The target is the BRCT domain of DNA ligase from Mycoplasma capricolum subsp. capricolum. Its site combines hydrophobic strand residues with charged and polar side chains on neighbouring helices and loops.

Target sequence: NSDSIIANKTFVITGTLTRPREEFKTLIENNAGKISGSISKQTDYLLAGNNVGSKLEKAKKLGVIIIDEQQFFDLLKSEKG

Starting nanobody sequence: QVQLQQSGGGLVQAGGSLRLSCAASGRFLSRADMGWFRQAPGKEREFVGGIGILENRITYADSVRGRFTISRDDAKATVYLQMNSLKPEDTAVYYCATSYILRYELREEYMEIWGQGTQVTVSS

Computed backbone of the complex, before any changes:
Amino acid sequence: NSDSIIANKTFVITGTLTRPREEFKTLIENNAGKISGSISKQTDYLLAGNNVGSKLEKAKKLGVIIIDEQQFFDLLKSEKG
Amino acid sequence: QVQLQQSGGGLVQAGGSLRLSCAASGRFLSRADMGWFRQAPGKEREFVGGIGILENRITYADSVRGRFTISRDDAKATVYLQMNSLKPEDTAVYYCATSYILRYELREEYMEIWGQGTQVTVSS
């Protein structure tokens, strides 16, 4: 859905999630979002599961917003105003 | 690291208006929740209002509802606090604050990044 808040947003997924990462990737792409394998200044969100390691600190240094699984689904359901 | 730069503020007579600005580095602010807080001399810092990313949800403390308006300009990465019908009781240092972690409630204890503070003084 191009009307979703996550449209045209770039995500990095890290840590252990409760569902397969491929499921999250599919959801992101179906809503016009993008996945990247590494955090950069172009990354909008870090979808963080458990055991995130050093990516959390890198996200903070680059101004990337950190979200958990529930927040991801809440963003997914939200539309641009 | 993300920094918040505040501007605006100053001295105004009761009944007057001021607009505070809070600018973030980069494009961070368009993806984050932002809260406004204030602290009068000798008092604890209190929530004034905030704006969230989900559905542009805006919340105000009861003491300012109807007088203060929060808005966001994503192109300038800036959040504004428009303060109208100012009272001497609104005299305080005003702070904007945010967090790297998305949260639904704008509680002071969740805020990780704070602006430097802007003095607002309302004379009677």

Numbering is sequential along each chain, not an antibody scheme, and all mutations are in the binder. Every structure and outcome here is computed rather than measured.

## Step 1

How does binding respond to arginine 31 to alanine (CDR1) with tyrosine 100 to glycine (CDR3)?

Predicted binding is greatly impaired. Arg31 originally lies against target Lys9 and Tyr45 and forms a salt bridge with Asp44, while Tyr100 rests on target Lys60 and pairs backbones with Ile66. The variant cannot be placed reliably, and neither mutation can be blamed alone.

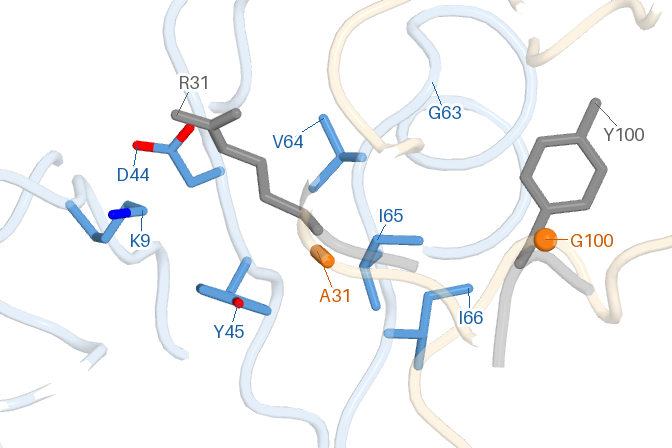
Arginine 31 to alanine and tyrosine 100 to glycine on the earlier pose, with old side chains gray, new ones orange, and target residues including Asp44 and Ile66 blue. In every panel, a dashed line is a polar contact in that particular model; the text follows the consensus of the predictions, so the two can differ.

## Step 2

Would you expect arginine 31 to tryptophan to destabilise the complex?

Yes, it is predicted to. Tryptophan still touches target Lys9 and Tyr45 but gives up the Asp44 salt bridge, and its bulk apparently offers too little in return.

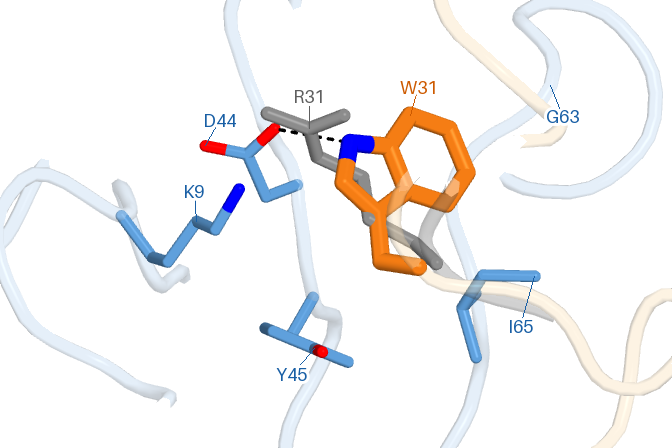
Arginine 31 to tryptophan beside target Lys9, Asp44 and Tyr45.

## Step 3

Is tyrosine 100 to aspartate better, worse or a tie?

Far worse in the model, with no dependable pose. A short carboxylate seems a poor substitute for a ring lying against target Lys60, despite the complementary charge.

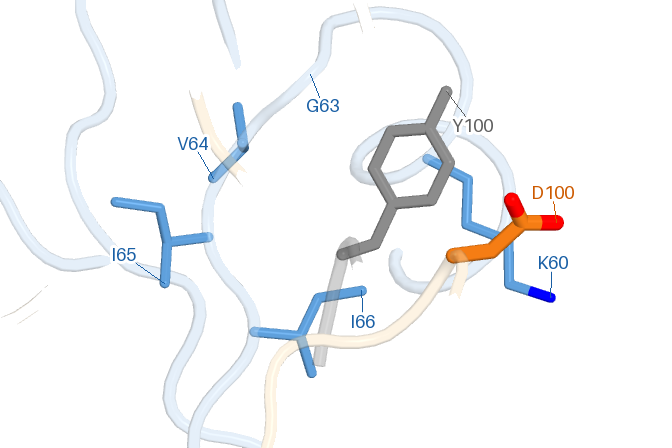
Tyrosine 100 to aspartate near target Lys60 and Ile66.

## Step 4

What follows from arginine 31 to glutamine with leucine 54 to isoleucine (CDR2)?

Computed binding is impaired. Glutamine lacks the charge that pairs with target Asp44, and isoleucine reshapes a side chain resting on target Asp74 and Leu75. Either could matter, and the new contacts are uncertain.

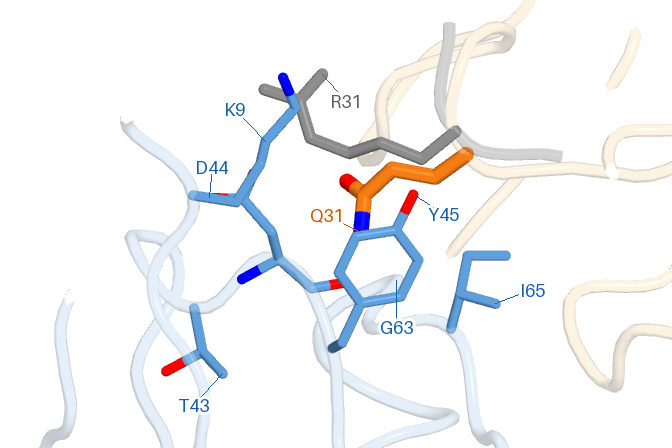
Arginine 31 to glutamine on the earlier pose, near target Lys9 and Asp44.

## Step 5

Is alanine 32 to phenylalanine, in CDR1, likely to destabilise the complex?

Yes, modelled stability falls. Alanine only grazes target Ile65, and a ring may not fit there, though no reliable pose confirms this. The starting nanobody remains the best design so far.

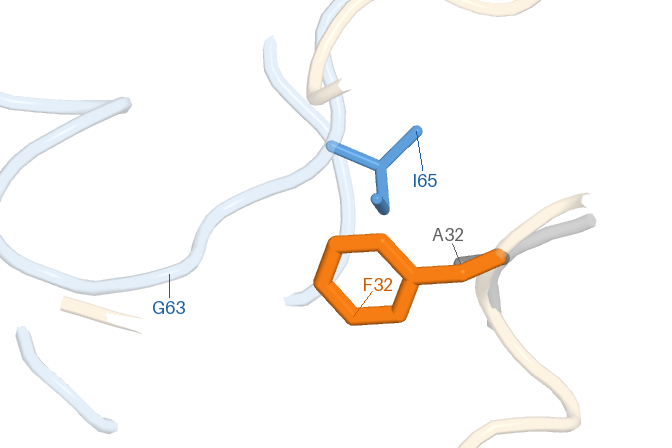
Alanine 32 to phenylalanine near target Gly63 and Ile65.

## Step 6

Better, worse or tie: arginine 31 to valine with glutamate 55 to threonine (CDR2)?

Better by prediction, and both carry forward. Val31 loses the salt bridge but nestles against target Lys9, Tyr45 and Ile65, removing a positive charge beside Lys9. Binder Ala32 also settles onto Ile65. Neither residue at position 55 makes a lasting contact, so valine is the plausible contributor, but its effect is not isolated.

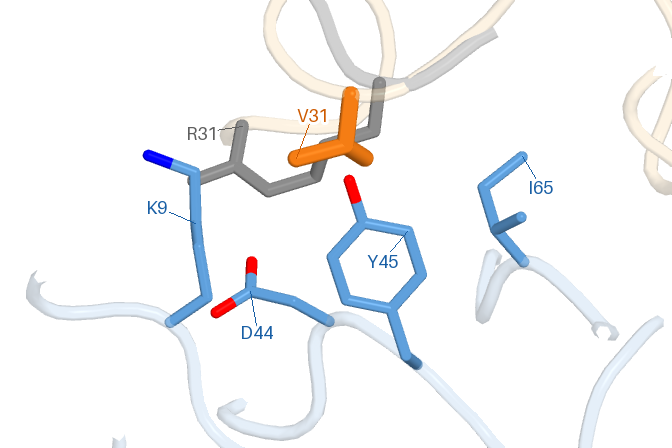
Arginine 31 to valine beside target Lys9, Tyr45 and Ile65.

## Step 7

How does tyrosine 104 to phenylalanine, in CDR3, affect binding?

Predicted binding drops sharply. The ring still meets target Asp74 and reaches Leu75, but its hydrogen bond to Asp74 disappears. The hydroxyl appears to be worth more than the added hydrophobic contact.

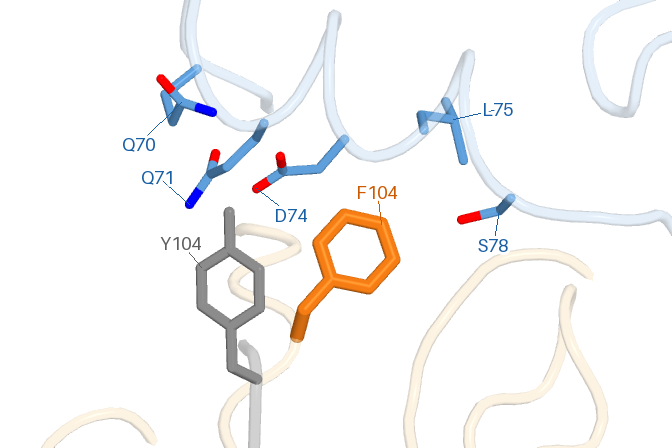
Tyrosine 104 to phenylalanine beside target Asp74 and Leu75.

## Step 8

Would threonine 55 to tyrosine destabilise the complex?

No, the modelled complex is stabilised, and this becomes the best design so far. Where threonine makes no steady contact, tyrosine lies against target Asp74 and hydrogen-bonds to it, with a backbone hydrogen bond to Ser78 as well. Its longer reach probably explains the gain.

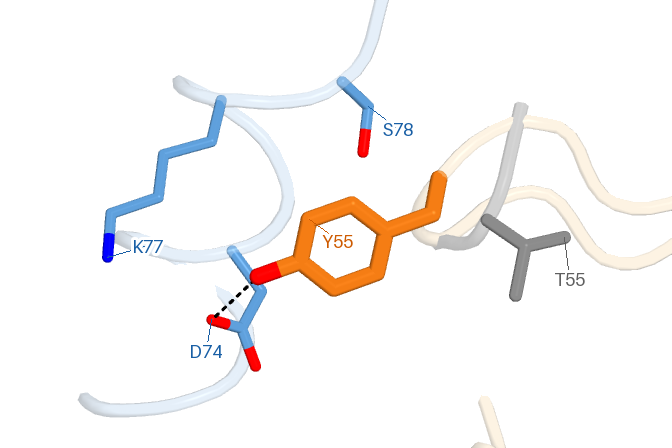
Threonine 55 to tyrosine beside target Asp74, Lys77 and Ser78.

## Step 9

Does tyrosine 100 to tryptophan rate as better, worse or a tie?

Far worse, as computed. Tyr100 here rests on target Lys60 and hydrogen-bonds to the backbones of Lys60 and Ile66. The larger ring may disturb this arrangement, but its placement is unresolved.

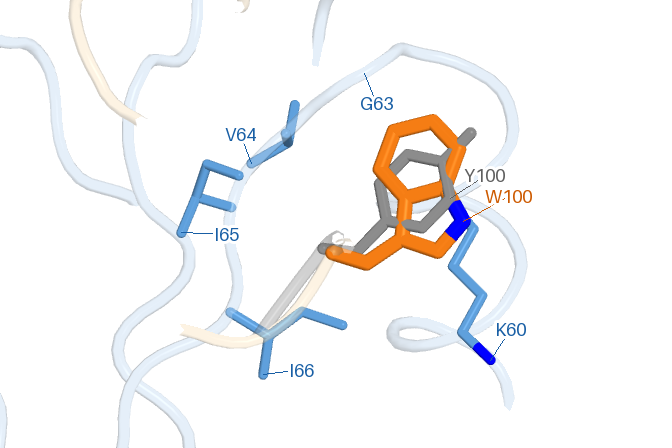
Tyrosine 100 to tryptophan near target Lys60 and Ile66.

## Step 10

What does isoleucine 101 to threonine, in CDR3, do to binding?

Predicted binding improves, and the mutation is kept. Isoleucine merely brushes target Ile66 and Gln71, whereas threonine hydrogen-bonds to Gln71 and the Ile66 backbone. These bonds seem to outweigh losses elsewhere, including the salt bridge from binder Glu112 to target Lys60.

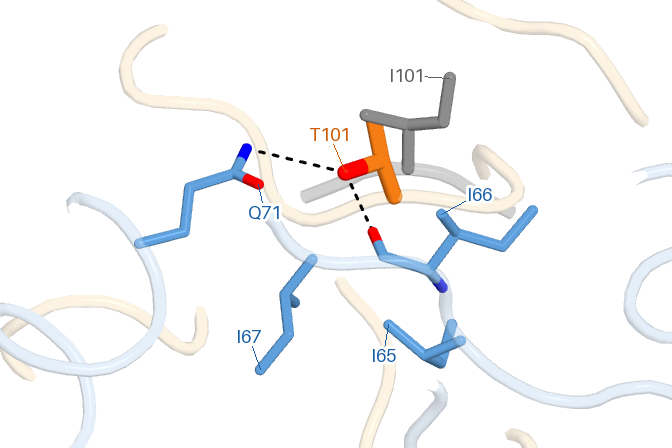
Isoleucine 101 to threonine beside target Ile66 and Gln71.

## Step 11

Would you expect leucine 102 to glutamate, in CDR3, to destabilise the complex?

Yes, severely, according to the model. Leucine sits on target Ile65 and Ile67, where burying a charge would probably be costly. No trustworthy pose emerges.

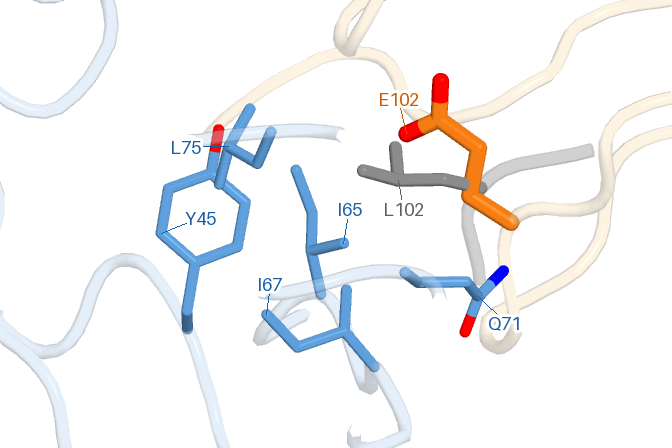
Leucine 102 to glutamate near target Ile65 and Ile67.

## Step 12

Is arginine 27 to valine, in CDR1, better, worse or a tie?

The prediction is far worse, with an uncertain pose. Although close to positively charged target Lys9, Arg27 forms a salt bridge with Asp44. With Arg31 already replaced, that pairing may be especially valuable.

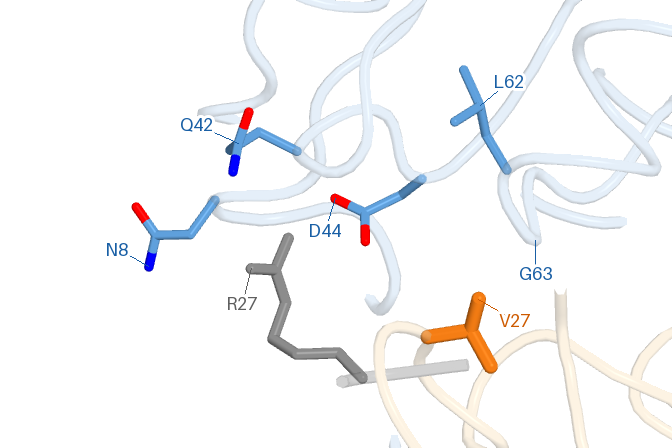
Arginine 27 to valine on the earlier pose, near target Gln42 and Asp44.

## Step 13

How does tyrosine 100 to aspartate affect binding with Val31, Tyr55 and Thr101 present?

Computed binding is again greatly impaired, and the variant has no clear placement. The newer contacts apparently cannot replace ring packing against target Lys60.

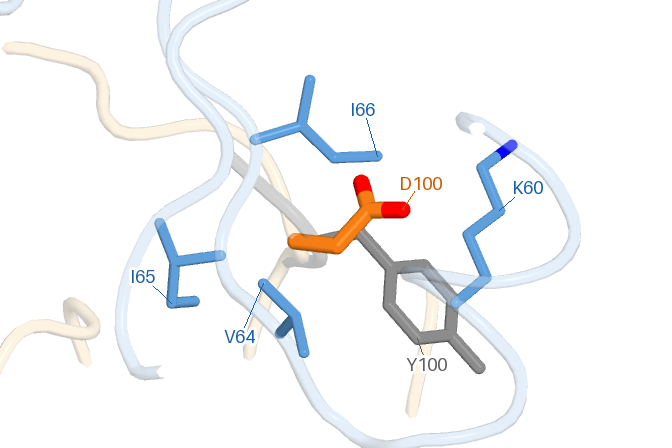
Tyrosine 100 to aspartate on the earlier pose, near target Lys60 and Ile66.

## Step 14

Would leucine 54 to proline with tyrosine 55 to glycine destabilise the complex?

Yes, predicted stability falls steeply. The original pair covers target Asp74, Leu75 and Lys77, with hydrogen bonds to Asp74 and Ser78, while the replacements only skim the surface. Both may also alter the loop's shape, and their effects cannot be separated.

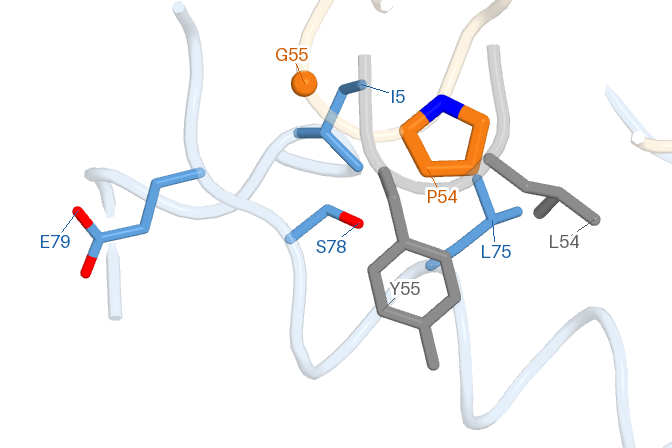
Leucine 54 to proline and tyrosine 55 to glycine near target Leu75 and Ser78, with the old binder laid onto the new pose.

## Step 15

Better, worse or tie: asparagine 56 to tyrosine (CDR2) with tyrosine 100 to tryptophan?

Roughly a tie in the model, so neither is kept. Tyr56 leans on target Lys80 and Gly81, which asparagine hardly reaches, and Trp100 preserves the contacts with target Lys60 and Ile66. Given step 9, Tyr56 may offset a cost, or Thr101 may help accommodate tryptophan.

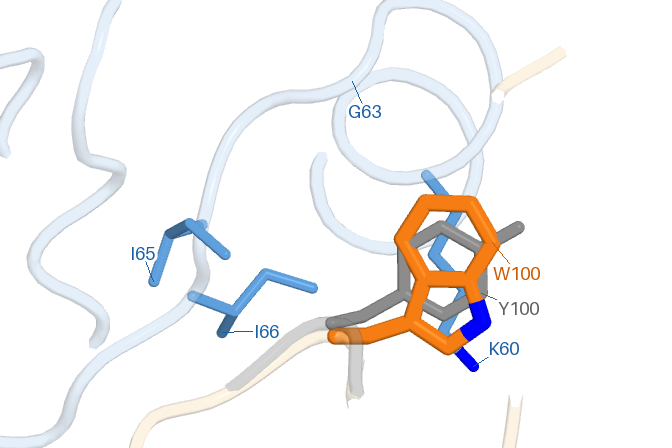
Tyrosine 100 to tryptophan beside target Lys60 and Ile66.

## Step 16

How does binding respond to leucine 102 to phenylalanine?

Predicted binding is much weaker, and no reliable pose is found. Phenylalanine is also hydrophobic, so leucine's fit against target Ile65 and Ile67 probably depends on size and shape too.

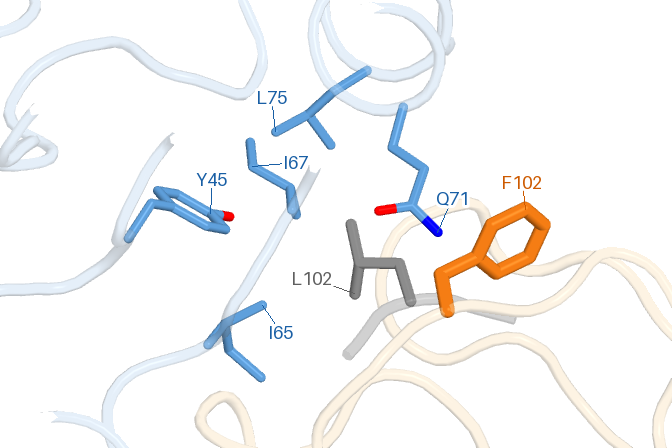
Leucine 102 to phenylalanine near target Ile65 and Ile67.

## Step 17

Is valine 31 to isoleucine likely to destabilise the complex?

No, modelled stability stays about the same, and valine remains. Isoleucine adds contact with target Asp44 and Ile65, but binder Ala32 loses its hold on Ile65, perhaps cancelling the gain.

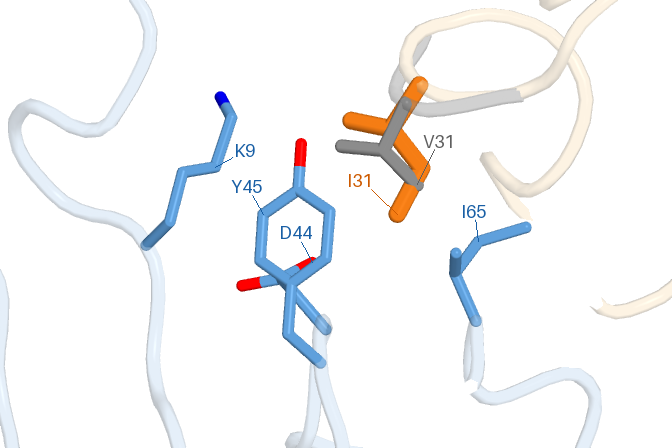
Valine 31 to isoleucine beside target Asp44, Tyr45 and Ile65.

## What this target wants

The best design overall comes from step 10 and is predicted to bind far better than the start. It carries arginine 31 to valine, glutamate 55 to tyrosine and isoleucine 101 to threonine.

Final sequence: QVQLQQSGGGLVQAGGSLRLSCAASGRFLSVADMGWFRQAPGKEREFVGGIGILYNRITYADSVRGRFTISRDDAKATVYLQMNSLKPEDTAVYYCATSYTLRYELREEYMEIWGQGTQVTVSS

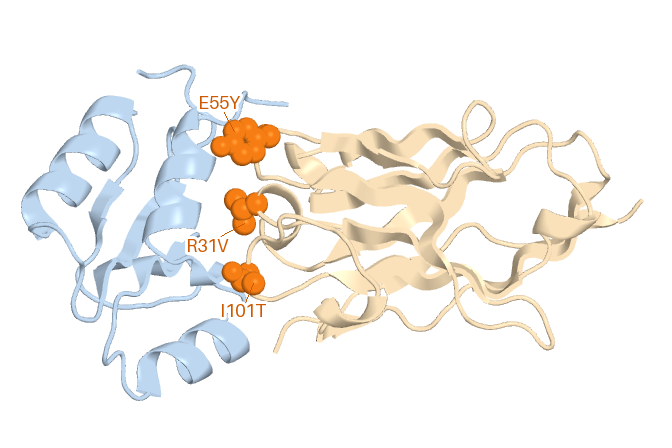
The final complex, with the target pale blue, the binder pale orange and side chains that differ from the start as orange spheres.

In CDR1, the predictions favor Arg27 to pair with target Asp44, and a compact hydrophobic residue at 31 against target Lys9 and Tyr45. In CDR2, they favor Leu54 on target Leu75 and Tyr55 hydrogen-bonding to target Asp74. In CDR3, they favor Tyr100 against target Lys60, Thr101 bonding to target Ile66 and Gln71, Leu102 on target Ile65 and Ile67, and the Tyr104 hydroxyl directed at target Asp74.

They argue against acidic residues at binder positions 100 and 102, bulky rings at 31, 32 and 102, and removing the charge at 27 or the hydroxyl at 104. Tryptophan at 100 appears tolerable only in some contexts.